Side-chain changes in a nanobody against a RelE/ParE family toxin

The target was a type II toxin-antitoxin system RelE/ParE family toxin from Actinomycetes: MTFAISLSGNAQRDFHRAQAYYDAEAPEQTHRFIDEFFATTRLVQDYPHSAPAVRGSARRVSMRIFPYQLWYRIRAEAEVIEVIAVLHHRQDPARIGERLDGSD

The starting nanobody, numbered sequentially along its chain, was: EVQLVESGGGLVQPGGSLTLSCAASGFLLRDYSMAWYRQAPGKKRELVAYISTRLYTHYMKSVKGRFTISRDNAKNSVYLQMNSLRAEDTAVYYCAAYNRPTSEDYWGQGTLVTVSS

Predicted structure:
């Protein structure tokens, strides 16, 4: 069984913000960040339940060589994994609750 | 032994088109994500386009809709089709290859694109 993967509007904005940071501060790293991000989404797609829910229904997985975490939830009825945030590990996760309450 | 060699740069008028090529030797491109970067004089190097091993693409905002990255694994090459060129696209363009499992990153020497009347 293979779940589709989807990025919420908020997660897309988070990804763009992280990319813009690398473009400004370490441009030679941007393609590596993008590649590691997509590899992390594939890991979540392959093993969606390996990480426990840690805030409401939200689960998180760290990127391998960048200090970012993907936050996601499993929408089993739609057979979709929704990435709801892409946050630096030092960012306050309080907004995860708000994102779980809203669709986007 | 590992090389990325860009070609296809040159002088072109605004509104014109150019195709850049990047040929890899010493490794199989199919195992690498690929990117085109550019660097204008006095500016930082910036990502232009990215293509994954599974053909997912990403573009900088100012080139989206005008530039197209593609790969041909049989020819061990990646391409950048540049249309509707503007003076701001003038830069040295670099090809880069990234192998995620090893974290190895290879870069070409660059090819100059000049967009001028």
């Amino acid at each position: 069984m293979t779940f589709a993967i989807s990025l919420s509007g908020n997660a897309q904005r988070d990804f763009h913000r992280a990319q813009a940071y690398y473009d400004a501060e370490a441009p030679e790293q941007t393609h590596r960040f993008i590649d590691e991000f997509f590899a992390t989404t594939r890991l979540v797609q392959d093993y969606p339940h390996s990480a426990p829910a840690v805030r409401g229904s939200a689960r998180r997985v760290s990127m391998r060589i960048f200090p970012y975490q993907l936050w996601y939830r499993i929408r089993a009825e739609a057979e979709v994994i929704e990435v709801i945030a892409v946050l630096h590990h030092r960012q306050d996760p309080a907004r995860i609750g708000e994102r779980l309450d809203g669709s986007d | 032994e590992v090389q990325l060699v860009e070609s296809g740069g040159g002088l072109v008028q605004p509104g014109g088109s150019l195709t850049l090529s990047c040929a890899a030797s010493g490794f199989l491109l199919r195992d690498y994500s690929m990117a085109w970067y550019r660097q204008a004089p006095g500016k930082k190097r910036e990502l232009v386009a990215y293509i994954s091993t599974r053909l997912y693409t990403h573009y900088m905002k100012s080139v989206k809709g005008r530039f197209t990255i593609s790969r041909d694994n049989a020819k061990n090459s990646v391409y950048l089709q540049m249309n509707s060129l503007r003076a701001e696209d003038t830069a040295v363009y670099y090809c880069a290859a990234y192998n995620r499992p090893t974290s190895e990153d290879y870069w070409g020497q660059g090819t100059l694109v000049t967009v001028s009347s």

All structures and changes in binding described here were predicted by computer, and none was measured in a laboratory.

The first trial, S33Q+R100V+P101W, scored below the starting design. The binder's S33, in CDR1, had hydrogen-bonded to target D35, while R100, in CDR3, had formed a salt bridge with target E36. Valine cannot keep that bridge, and the other two changes added bulk. The variant could not be placed reliably, so these causes remained guesses.

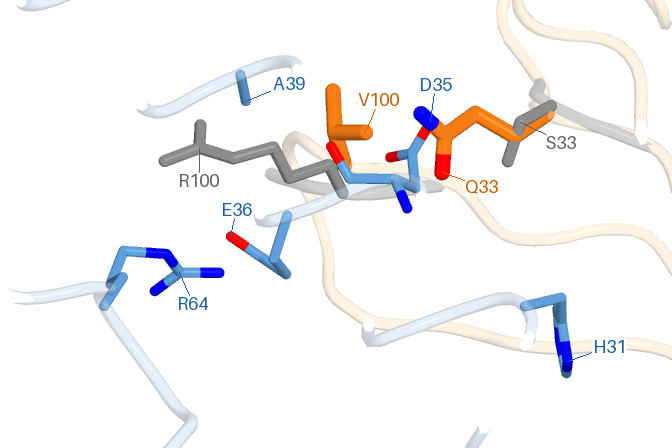
R100V and S33Q overlaid on the starting pose, with old side chains gray, new ones orange, and target D35, E36 and R64 blue. Only one of the repeated predictions is pictured each time, with dashes for its possible hydrogen bonds; the text goes by what most predictions agree on, which may be fewer bonds.

Next, A35G+Y56D left predicted affinity about level. In CDR1, glycine gave up alanine's contact with target H31. In CDR2, aspartate still lay against target F38, as tyrosine had, and added a salt bridge to target R42. A loss and a gain may have cancelled, and the starting design stayed the incumbent.

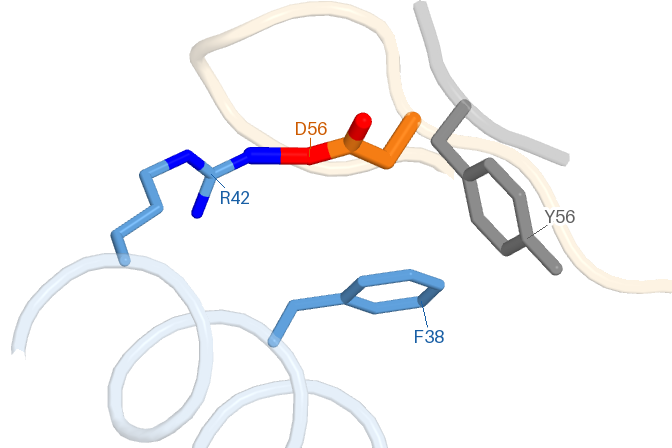
Y56D beside target F38 and R42.

With S33Y+A96L+D105N, the modelled interaction got weaker. In CDR3, A96 had grazed target H31 and D105 had hydrogen-bonded to it, while S33 in CDR1 had bonded to target D35. No dependable structure emerged, but crowding against this helix or the loss of a negative charge could have been responsible.

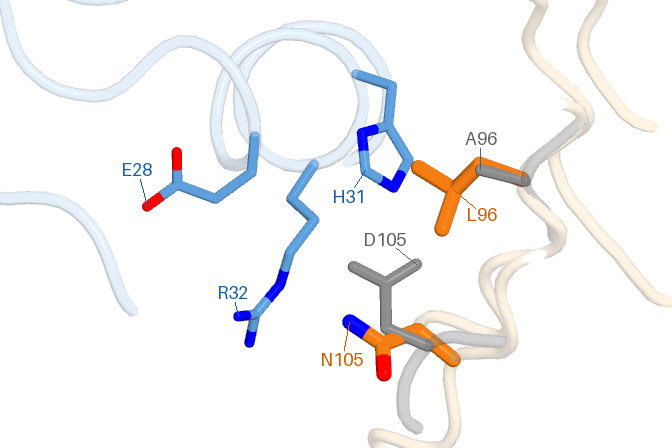
D105N and A96L overlaid on the starting pose near target E28, H31 and R32.

The fourth trial, P101N+S103N, brought a predicted gain and became the incumbent. Within CDR3, position 101 lost its faint contact with target R64, and N103 hydrogen-bonded to that arginine just as serine had. Elsewhere, the binder's R54 settled against target R42. These small shifts did not clearly explain the gain.

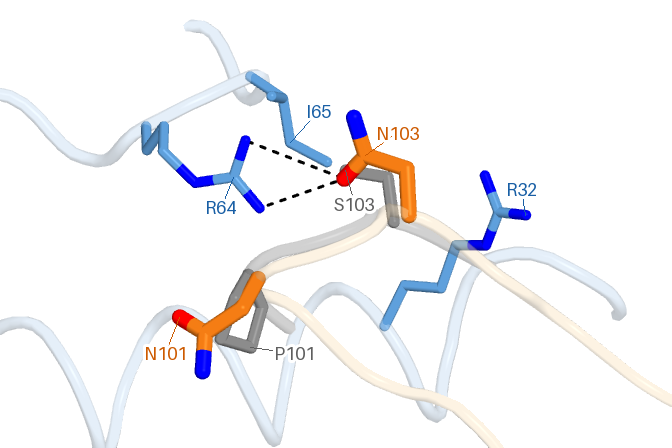
S103N and P101N near target R32, R64 and I65.

On that background, Y56D+Y98S made predicted affinity fall sharply, leaving the binding geometry uncertain. Y98, in CDR3, had stretched across target H31, R32 and D35 and hydrogen-bonded to target E36, a span far beyond serine's reach. Since Y56D had been tolerated in the second trial, Y98S was the likelier cause.

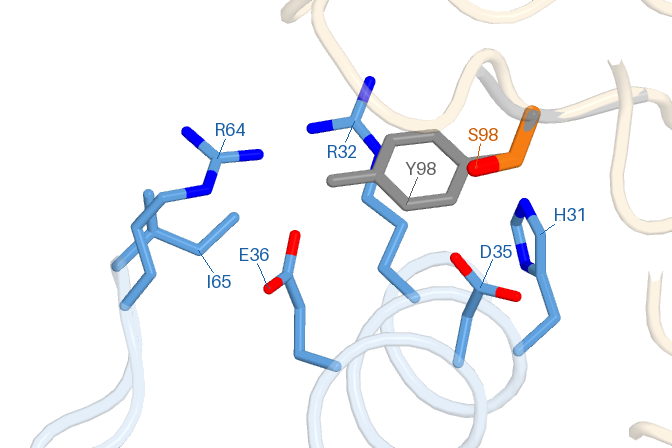
Y98S overlaid on the incumbent's pose near target H31, R32, D35 and E36.

Y50F+H58R, both in CDR2, scored far below the incumbent. Y50 had rested on target H31, I34, D35 and F38, hydrogen-bonding to the aspartate, and H58 had bonded to target Q19 beside I34. Phenylalanine lacks the hydroxyl, and arginine is longer than histidine, so either polar contact may have been lost.

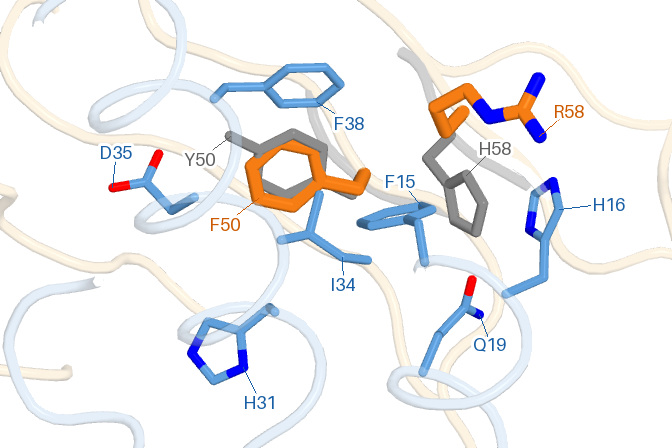
Y50F and H58R overlaid on the incumbent's pose near target Q19, I34, D35 and F38.

The seventh trial, S33H+H58T, gave a large predicted loss. It replaced the binder's hydrogen-bond partners for target D35 and Q19. Histidine may have been too bulky for the serine's place, and threonine too short to reach the glutamine, though there was no trustworthy complex to check.

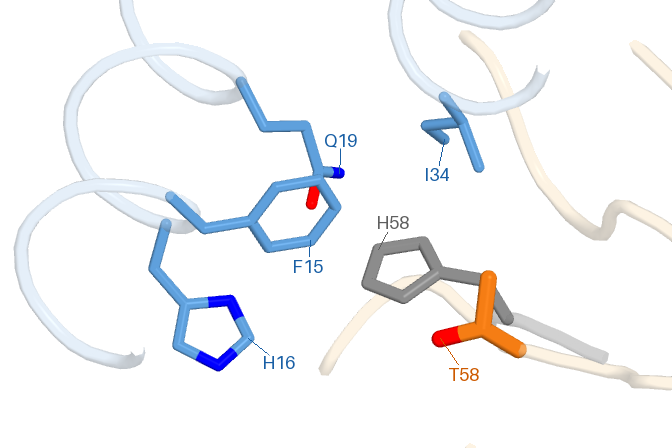
H58T overlaid on the incumbent's pose near target F15, Q19 and I34.

A35L+H58D was predicted to bind much more weakly. The binder's small A35 had fitted against target H31, where leucine might lack room. Aspartate at binder position 58 would put a charge beside the hydrophobic target I34. The trial could not separate these possibilities.

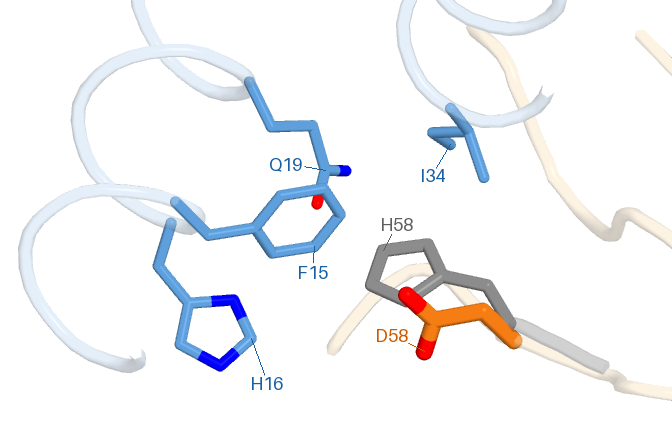
H58D overlaid on the incumbent's pose near target F15, Q19 and I34.

Then came Y50R+R100D+D105E, and the modelled interaction got far weaker. The incumbent's CDR3 had two salt bridges, R100 to target E36 and D105 to target R32. Reversing the first charge probably set acid against acid, while lengthening the second side chain and removing the Y50 ring may have added to the cost.

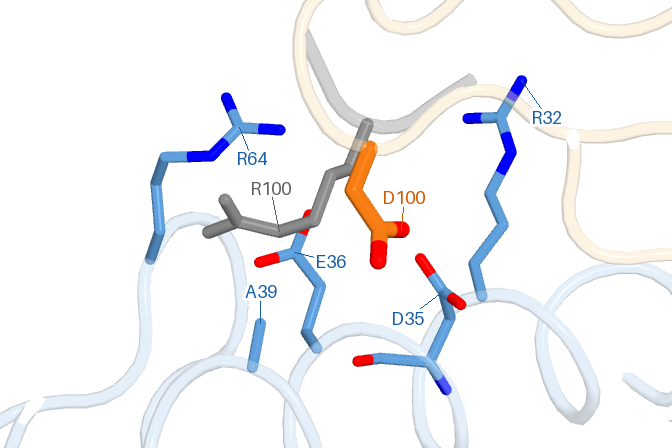
R100D overlaid on the incumbent's pose near target D35, E36 and R64.

In the tenth trial, Y98N+R100Y, predicted affinity fell steeply. Asparagine offered much less surface than Y98 had laid over target H31, R32 and D35, and tyrosine had no positive charge for target E36. An aromatic ring two places along CDR3 was apparently no substitute.

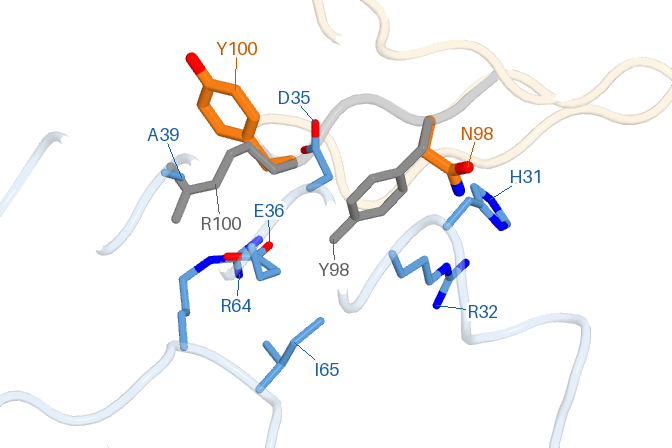
Y98N and R100Y overlaid on the incumbent's pose near target H31, R32, D35 and E36.

A35H+Y98K produced a heavy predicted loss, with no settled arrangement of the two proteins. Both original residues had touched target H31. Histidine may have overfilled the alanine's space, while lysine exchanged a flat ring for a flexible, positive chain near target R32, itself positive.

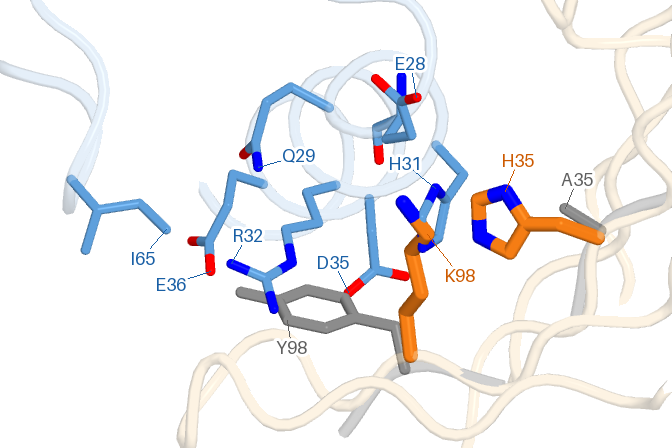
Y98K and A35H overlaid on the incumbent's pose near target H31, R32 and D35.

The twelfth trial, Y50R+H58L, scored far below the incumbent. Arginine could in principle pair with target D35, but would probably cover target I34 and F38 less well than the tyrosine ring had. Leucine could not reproduce histidine's hydrogen bond to target Q19. The new contacts were too uncertain to interpret.

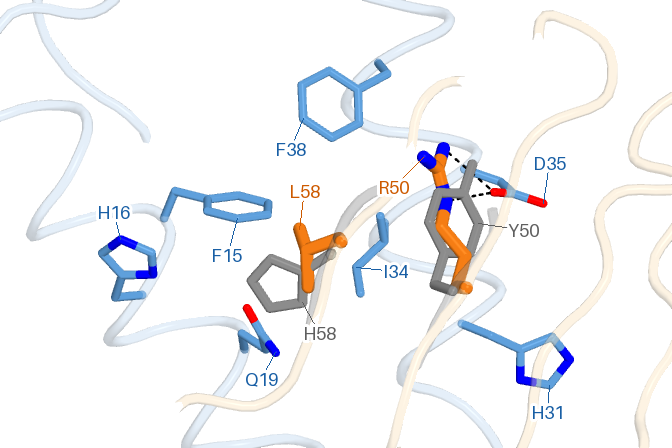
Y50R and H58L near target Q19, I34, D35 and F38.

With R54K+R100W+D105Q, the nanobody was predicted to bind far more weakly. Lysine preserved the positive charge that CDR2 held near target R42, whereas the other changes neutralized the partners of target E36 and R32. Losing both CDR3 salt bridges seemed the most plausible reason.

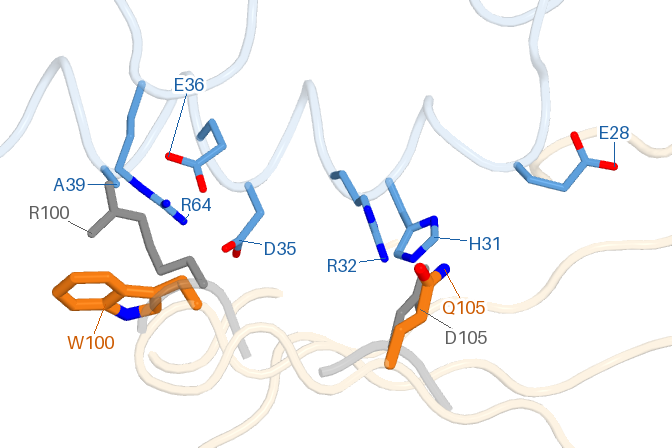
R100W and D105Q overlaid on the incumbent's pose near target H31, R32, E36 and R64.

Next came R54E+Y56N+A96H, and predicted affinity rose. E54 formed a salt bridge with target R42, where two arginines had faced each other. N56 kept the contact with target F38, and H96 lay against target H31 and hydrogen-bonded to it, where alanine had hardly reached. That target histidine also gained bonds from the binder's S33 while losing side-chain bonds to its Y37 and D105. Better charge matching and a closer fit could both have helped, and all three changes were carried forward.

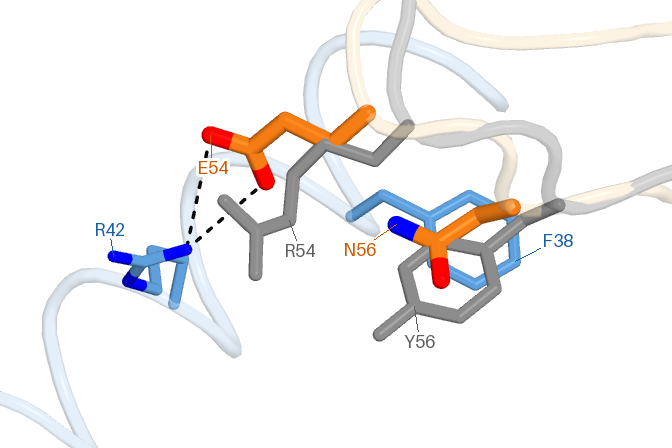
R54E and Y56N beside target F38 and R42.

M34G+E54I left the modelled interaction essentially unchanged, so the incumbent stood. Position 34, in CDR1, only brushed target H31 before and after. Isoleucine gave up the salt bridge to target R42, suggesting that the bridge was dispensable and that any earlier benefit at binder position 54 came more from removing repulsion.

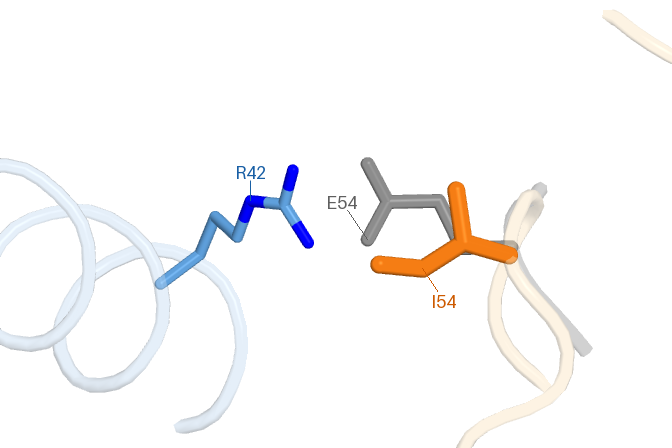
E54I beside target R42.

The sixteenth trial, N56D+A97T, was predicted to bind more tightly and became the incumbent. D56 stayed against target F38 and added a salt bridge to target R42, while T97 in CDR3, like alanine, scarcely met target H31. The binder's framework E46 and L47 also reached target D23, although its R100 lost some contacts. The new bridge was a plausible contributor, but it had brought no net gain in the second trial, so the accompanying changes probably mattered.

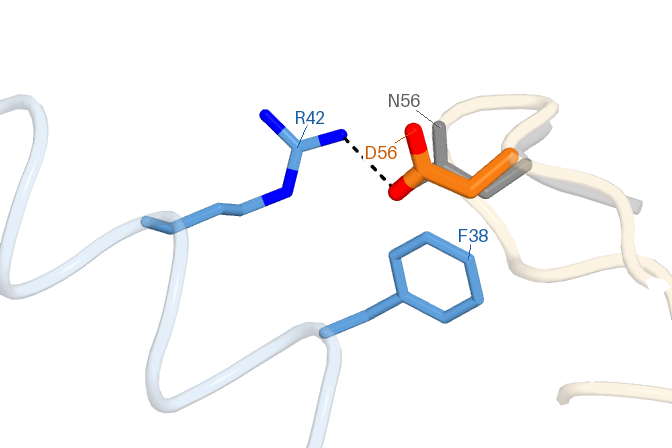
N56D beside target F38 and R42.

With A35F+Y50K, predicted affinity fell a long way. Phenylalanine put a large ring where a methyl group had met target H31, and lysine removed the ring that had covered target I34 and F38. Crowding and lost packing were both reasonable explanations, though the variant had no reliable placement.

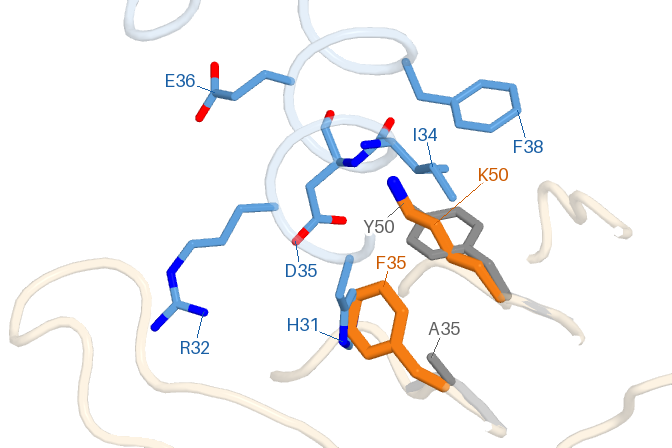
Y50K and A35F overlaid on the incumbent's pose near target H31, I34, D35 and F38.

The best design overall came from the sixteenth trial, carried R54E+Y56D+A96H+A97T+P101N+S103N, and scored far above the start: EVQLVESGGGLVQPGGSLTLSCAASGFLLRDYSMAWYRQAPGKKRELVAYISTELDTHYMKSVKGRFTISRDNAKNSVYLQMNSLRAEDTAVYYCHTYNRNTNEDYWGQGTLVTVSS

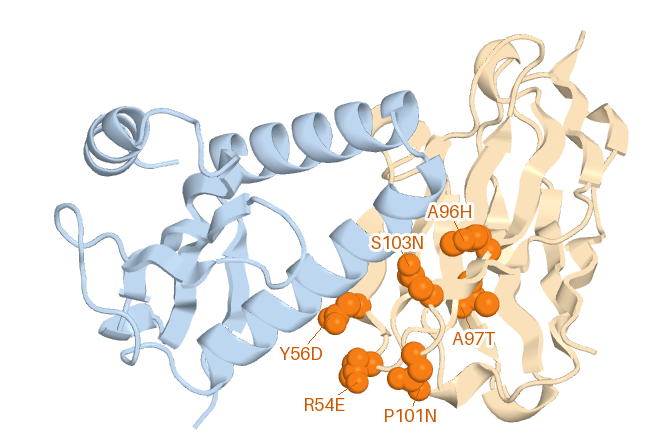
The final complex, with the target pale blue, the binder pale orange, and side chains that differ from the start as orange spheres.

Taken together, the predictions favored a binder that covered the target helix from E28 to R42. At its center were tyrosines at binder positions 50 and 98, each lying on the helix and hydrogen-bonding to target D35. Small residues at binder positions 33 and 35, together with H96 and the framework's Y37 and L47, surrounded target H31, and the binder's H58 reached target Q19.

Around that center, the predictions favored complementary charges: arginine at binder position 100 for target D35 and E36, aspartate at 105 for target R32, and aspartate at 56 with an acidic or neutral residue at 54 for target R42. They disfavored variants that enlarged binder positions 33 or 35, replaced either central tyrosine or H58, or removed the CDR3 salt bridges. Because every trial combined changes, each of these single-position preferences remained an inference.